Nanobody design against FlgN from Synergistales

Target, FlgN (possibly a single domain of it): MKSSENLALELASVIEEMASRLEGIAGLLKKERRLIGGGDYLALQNAIKELERSASDFLSLEGNRDRLAREISALLHCEPKISALASCTDEAEAAALLEAAKKLQSSMAVLKSELDITSRLLDESKRYGEMILSQLSSLAGGGTFSIQG

Starting binder, a 124-residue nanobody: QVQLVESGGGLVQAGGSLRLSCAASRYISSSSVNAWFRRAPGKEREFVAAIRRIGDSTYYADSVKGRFTISRDHAKNTVSLQMNSLRPEDTAVYYCAIERGYLALFLPSFIDYWGQGTRVTVSA

Structure prediction before any mutation:
């Protein structure tokens, strides 16, 4: 039978794993920006698939976080929010939860910054992609070649 | 500024179906992701489903997989959520949302635009 102590430390561990996953996603965004600049469409498609898988894995971790927070909330009769749970647990458990939350908040801030950079480059890549396709159409036969068939 | 308008909410019996629709006041970008979130009484907003504009890749919360289908109508520039096999626990206000990065983490703090919501009530 799990105690509230075991659940609180498990929640902290899940939150730390979430932070680590976001750091990995930030790294993938940097990789994708290089691929956008290089124009390698197949490599970019593969990088996007990797990013989508990482985002899906993060959503699974968020589900685990929510489940654990609710279990502790029910056991200790407090709200399933980090600040409330930290007030309802002992000093060591509260410290672990708050430290994990701080790491997650930092990782979220870094990721939001990386997303902003990538979003700007995607706007440029959209225009760049259209130019590449126009050039390919020209190289393939002037105005007679059409991608639409 | 983008306005998102949801429609199609209502009252339905358990096991029934509803189709929600979301229209955006203007085009945002090809890298955007359209999503649905919901908020049940006394709960936080939670992710339901999302669809990318590029490639139409879809994502679903585990609680709705196999029952809900998100789709895009490119001609009308609308996004729809077909909700089948509805359960009382699906009762919530459903929100249309847009996240501007092509990456969709589906966290409320990452959403750039929110609709006002449409109420869905599923009776036993």
């Amino acid at each position: 039978m799990k105690s509230s102590e075991n659940l609180a430390l498990e929640l902290a561990s899940v939150i730390e794993e979430m932070a680590s996953r976001l750091e990995g996603i930030a790294g993938l965004l940097k990789k994708e920006r290089r691929l956008i600049g290089g124009g390698d469409y197949l490599a970019l498609q593969n990088a996007i698939k990797e990013l989508e898988r990482s985002a899906s894995d993060f959503l699974s971790l968020e589900g685990n976080r929510d489940r654990l927070a609710r279990e502790i909330s029910a056991l200790l009769h407090c709200e399933p929010k980090i600040s409330a749970l930290a007030s309802c647990t002992d000093e060591a458990e509260a410290a672990a939860l708050l430290e994990a939350a701080k790491k997650l908040q930092s990782s979220m801030a870094v990721l939001k910054s990386e997303l902003d950079i990538t979003s700007r480059l995607l706007d440029e890549s959209k225009r760049y992609g259209e130019m590449i396709l126009s050039q390919l159409s020209s190289l393939a036969g002037g105005g007679t070649f059409s991608i639409q068939g | 500024q983008v306005q998102l308008v949801e429609s199609g909410g209502g009252l339905v019996q358990a096991g029934g179906s509803l189709r929600l629709s979301c229209a955006a006041s203007r085009y945002i970008s090809s890298s955007s992701v359209n999503a649905w979130f919901r908020r049940a009484p006394g709960k936080e907003r939670e992710f339901v489903a999302a669809i990318r504009r590029i490639g139409d890749s879809t994502y679903y919360a585990d609680s709705v997989k196999g029952r809900f289908t998100i789709s895009r109508d490119h001609a009308k520039n609308t996004v729809s959520l077909q909700m089948n096999s509805l359960r009382p626990e699906d009762t919530a206000v459903y929100y249309c949302a847009i996240e501007r990065g092509y990456l969709a983490l589906f966290l409320p703090s990452f959403i750039d635009y929110w609709g006002q919501g449409t109420r869905v009530t599923v009776s036993a």

The site lies on FlgN's helices. The binder's CDR3 loop covers a hydrophobic surface including target Leu29, Leu51, Phe58, Leu59 and Leu115, with charged residues nearby. Numbering is sequential along each chain and follows no antibody scheme. Every structure and effect on binding described here comes from computation, not experiment.

Round 1. The replacement p.Tyr102Lys removes a CDR3 ring that lies against target Leu29, Leu51, Thr118 and Leu122 and hydrogen-bonds to Glu32. In this variant, the binder's predicted hold is far weaker. No reliable placement emerges, suggesting that lysine's charge suits this leucine-lined pocket poorly. The starting design remains the running best.

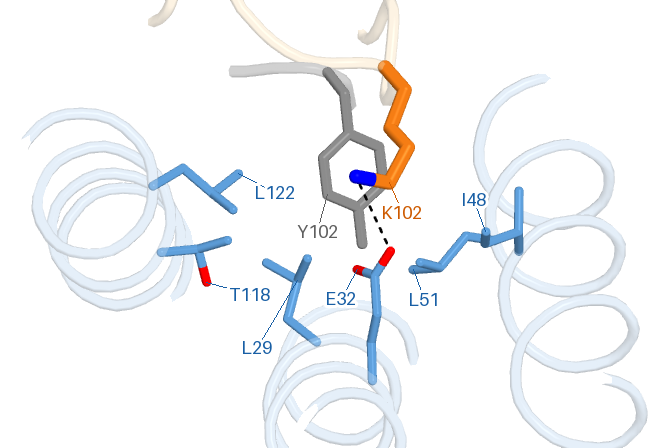
The p.Tyr102Lys site with target Leu29, Glu32, Leu51 and Leu122, showing the old side chain in gray, the new in orange and target residues in blue. Throughout, dashed lines are the polar contacts of just the one model drawn; the description keeps to bonds found in a majority of the models.

Round 2. In CDR3, p.Phe110Glu replaces a ring touching target Met108, Leu111, Lys112 and Leu115. Were the binder to take it on, the expected result would be a large loss of binding. The complex cannot be modelled confidently, probably because a carboxylate is costly to bury among mostly nonpolar neighbours. Phe110 stays.

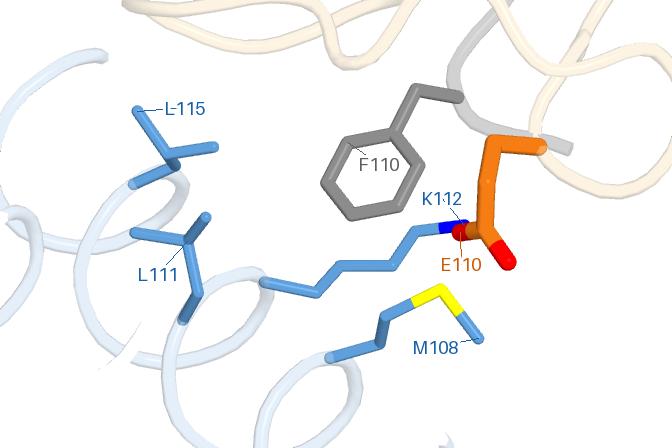
The p.Phe110Glu site with target Met108, Leu111, Lys112 and Leu115.

Round 3. The replacement p.Phe106Leu shrinks a CDR3 side chain resting on target Leu59. The sequence containing it is predicted to bind more tightly and becomes the running best. Leu106 has no consistent partner, but the binder shifts, and its framework Lys43 no longer sits near target Arg70. Easier seating and less charge repulsion may both help.

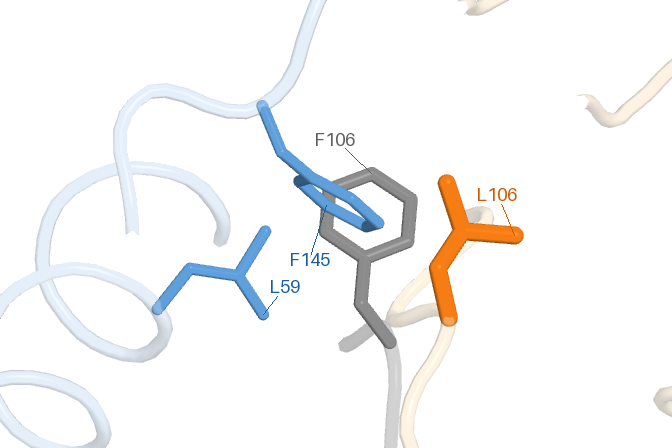
The p.Phe106Leu site with target Leu59 and Phe145.

Round 4. Next door, p.Leu105Trp enlarges a residue touching target Ala55 and Phe58. Basically, it pushes predicted binding almost nowhere. Tryptophan also reaches target Ile25 and Leu59, but binder Leu107 leaves target Phe58 and Glu62, so gains and losses plausibly cancel. Leu105 stays.

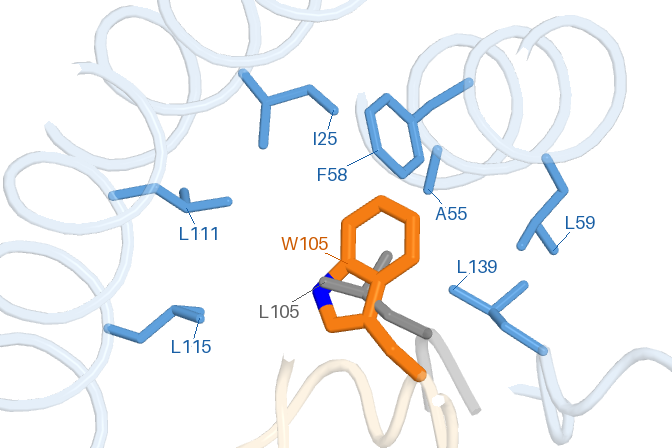
The p.Leu105Trp site with target Ile25, Ala55, Phe58 and Leu59.

Round 5. In CDR2, p.Arg52Ser replaces an arginine salt-bridged to target Glu52. This variant's modelled hold is weaker. Serine, short and neutral, makes no lasting contact, and binder Tyr102 slips off target Thr118. The missing charge pair is the likely cause, and Arg52 is retained.

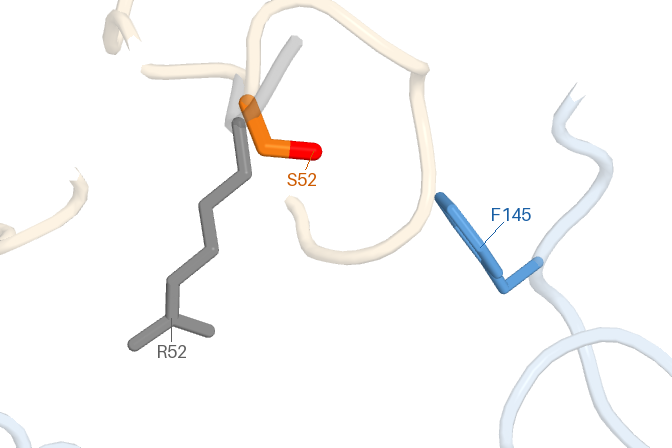
The p.Arg52Ser site with target Phe145, the old binder overlaid on the new pose.

Round 6. The replacement p.Ile54Leu moves the branch point of a CDR2 side chain lying against target Leu133. The predicted result is an improvement in binding, giving a new running best. Leu54 only grazes target Gly129 and Leu133, while the binder shifts and its Phe110 leaves target Leu111 and Lys112. These contacts do not explain the gain.

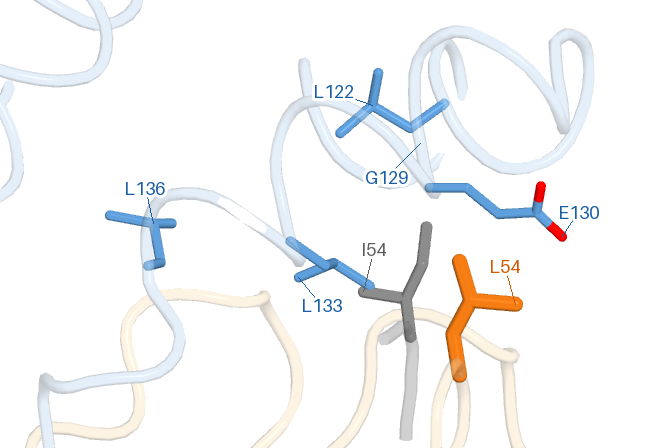
The p.Ile54Leu site with target Gly129, Glu130 and Leu133.

Round 7. Back in CDR3, p.Leu106Pro changes a residue with no regular target partner. The sequence containing it is computed to bind more loosely. Proline meets target Leu59, but binder Leu107 loses that same partner, and binder Ser31 loses its hydrogen bond to target Ser119. The constrained backbone may reseat the loop unfavourably. Leu106 stays.

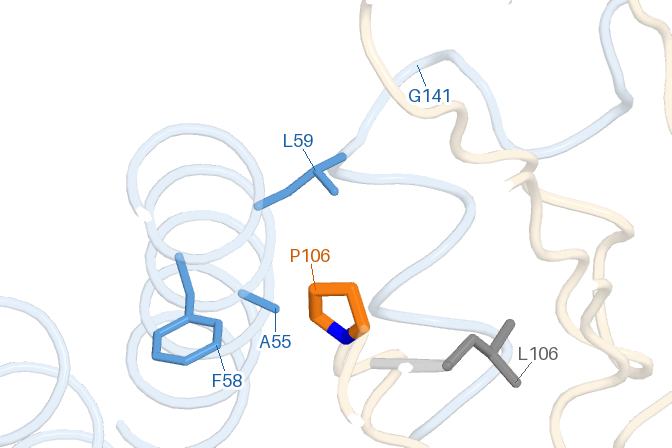
The p.Leu106Pro site with target Ala55, Phe58 and Leu59.

Round 8. The replacement p.Arg53Glu reverses a CDR2 charge that has no persistent target contact. It pushes predicted binding downward and is set aside. Glu53 also lacks a partner, so the effect is probably indirect: the binder shifts, breaking its Ser29 hydrogen bond to target Asp123 and its Arg100 salt bridge to target Asp116.

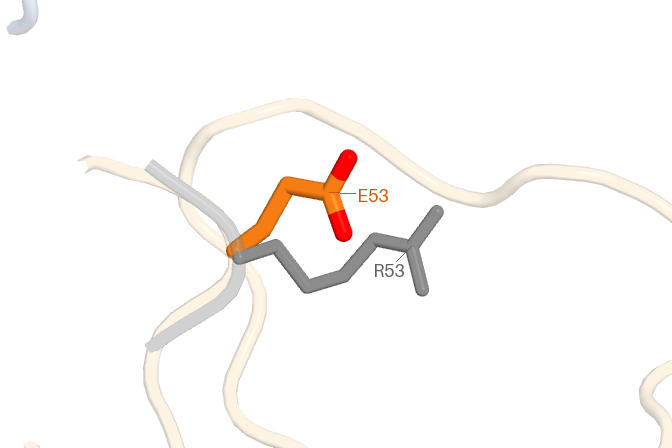
The p.Arg53Glu site, the old binder overlaid on the new pose, with no target residue near enough to draw.

Round 9. The pair p.Leu106Phe + p.Ser109Glu alters two CDR3 residues, the first without a stable contact and the second brushing target Met108. In this variant, the predicted hold is far weaker. Phe106 meets target Leu59 and Glu109 lies against Met108, while binder Leu107 and Ser31 lose contacts. Round 3 argues against phenylalanine, and an acid beside methionine may add a penalty, but their shares cannot be separated. Neither is kept.

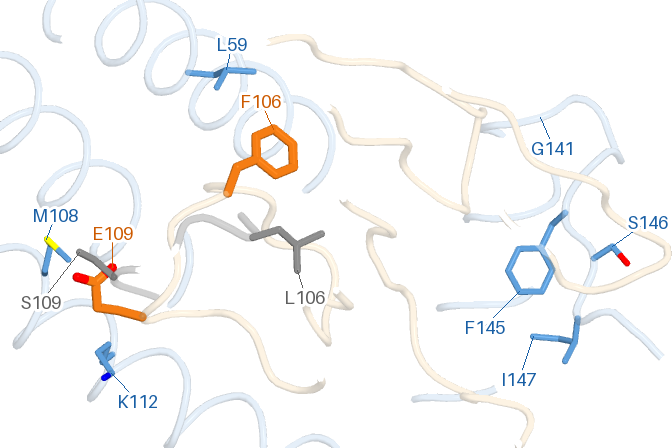
The p.Leu106Phe + p.Ser109Glu sites with target Leu59, Met108 and Lys112.

Round 10. In CDR3, p.Leu103His replaces a side chain nestled among target Leu51, Leu111 and Leu115. Were the binder to adopt it, a large loss of binding would be expected. No dependable binding geometry appears, likely because polar histidine finds no hydrogen-bond partner among leucines. Leu103 stays.

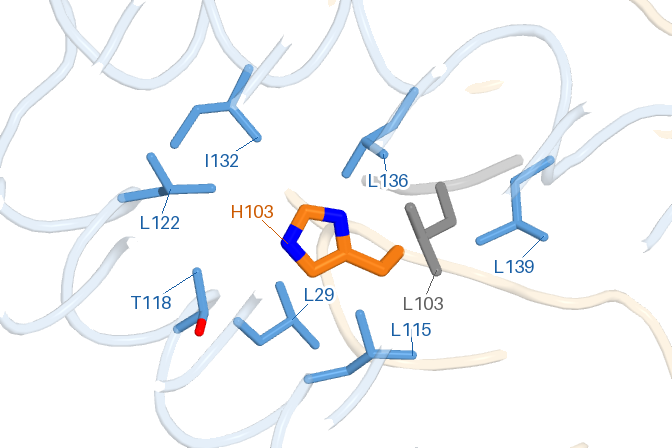
The p.Leu103His site with target Leu29, Leu115, Thr118 and Leu122.

Round 11. The replacement p.Arg100Glu reverses the CDR3 charge paired with target Asp116. The sequence containing it is predicted to bind far more loosely. Its position on the target becomes uncertain, consistent with an attraction turning into repulsion between two acids. Arg100 is retained.

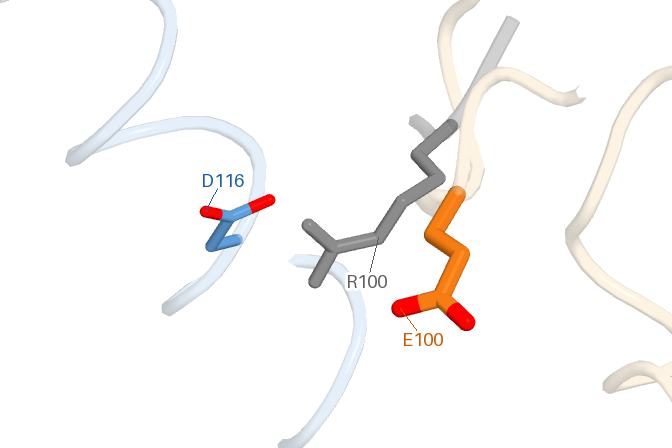
The p.Arg100Glu site with target Asp116.

Round 12. With p.Leu103Ile, an isomer replaces the binder leucine touching target Leu51, Leu111 and Leu115. Basically, this pushes computed binding downward. Isoleucine keeps target Leu51 but trades the other two for Ile25 and Leu29. Together with round 10, this suggests that both shape and hydrophobicity matter here. The running best is unchanged.

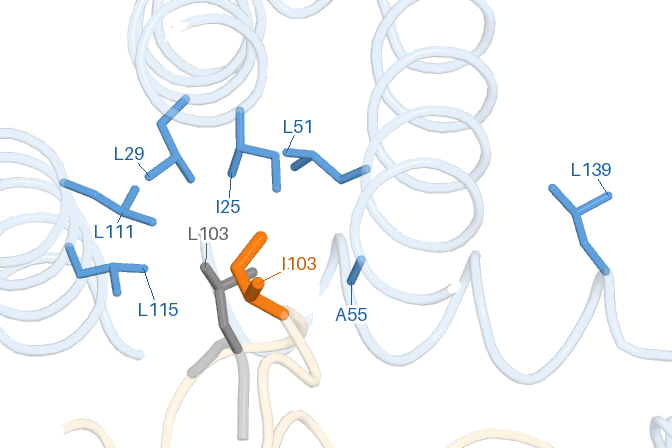
The p.Leu103Ile site with target Ile25, Leu29, Leu51, Leu111 and Leu115.

Round 13. The pair p.Arg53Glu + p.Gly55Leu changes two CDR2 residues, neither in sustained contact with the target. In this variant, the predicted hold is stronger, and both replacements enter the running best. Leu55 lies across target Glu130, Leu133 and Ser134, while Glu53 remains unpartnered. Because p.Arg53Glu alone is unfavourable on the same background in round 8, the added leucine packing probably supplies the gain.

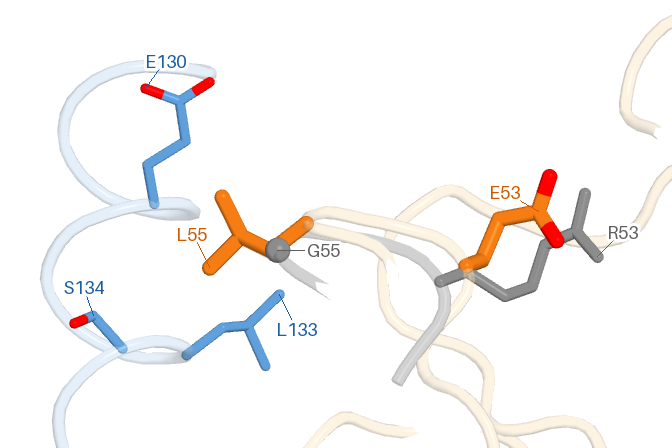
The p.Arg53Glu + p.Gly55Leu sites with target Glu130, Leu133 and Ser134.

Round 14. In CDR3, p.Ala104Pro replaces a residue in light contact with target Ala140. Taking it on would bring a large predicted loss of binding. Proline skims target Leu139, and binder Leu103 and Leu105 lose target Leu115 and Leu59, respectively. Despite new contacts nearby, the ring may strain the loop. Ala104 stays.

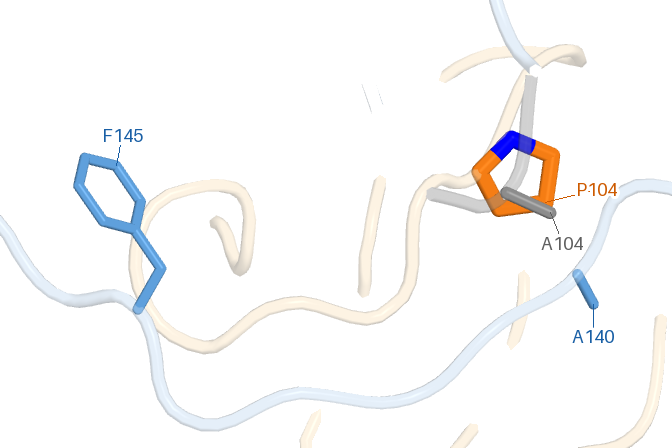
The p.Ala104Pro site with target Ala140 and Phe145.

Round 15. The replacement p.Glu99Lys reverses a CDR3 charge with no fixed target partner. The sequence containing it is predicted to bind far more loosely and is dropped. No trustworthy complex emerges, so contacts offer no explanation. Glu99 might support the loop's shape, or lysine might repel target Lys112.

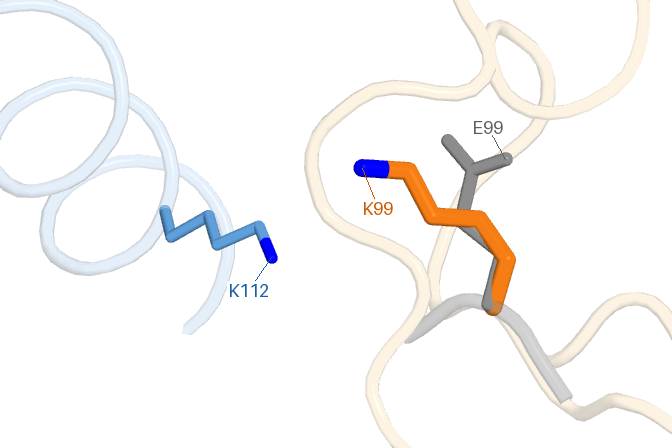
The p.Glu99Lys site with target Lys112, the variant overlaid on the earlier design's pose.

The best design overall comes from round 13 and carries p.Arg53Glu + p.Ile54Leu + p.Gly55Leu + p.Phe106Leu. Its predicted binding is far better than the starting binder's, with moderate confidence in the modelled interface.

Final sequence: QVQLVESGGGLVQAGGSLRLSCAASRYISSSSVNAWFRRAPGKEREFVAAIRELLDSTYYADSVKGRFTISRDHAKNTVSLQMNSLRPEDTAVYYCAIERGYLALLLPSFIDYWGQGTRVTVSA

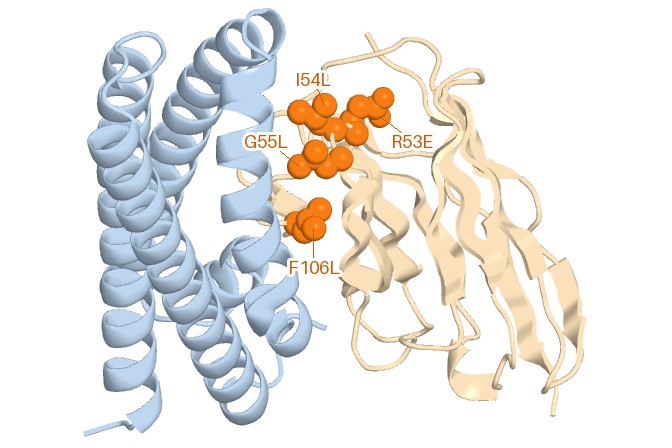
The whole final complex, with the target pale blue, the binder pale orange and side chains that differ from the start as orange spheres.

Against this target, the predictions favour a hydrophobic CDR3 core. Binder Tyr102 sits among target leucines while hydrogen-bonding to Glu32, binder Leu103 fits against target Leu51 and Leu115, and binder Phe110 covers target Leu22, Phe58 and Met108. In CDR2, they favour leucines at 54 and 55, extending the interface around target Leu133. They also favour keeping binder Arg100 opposite target Asp116, and keeping binder Arg52, Glu99 and Leu106, although these three lack firm contacts in the final model.

The predictions argue against lysine at binder position 102, glutamate at 110, histidine or isoleucine at 103, charge reversal at 99 or 100, and proline at 104 or 106. Extra bulk at 105 brings no computed benefit: a new contact is best judged alongside what neighbouring residues lose.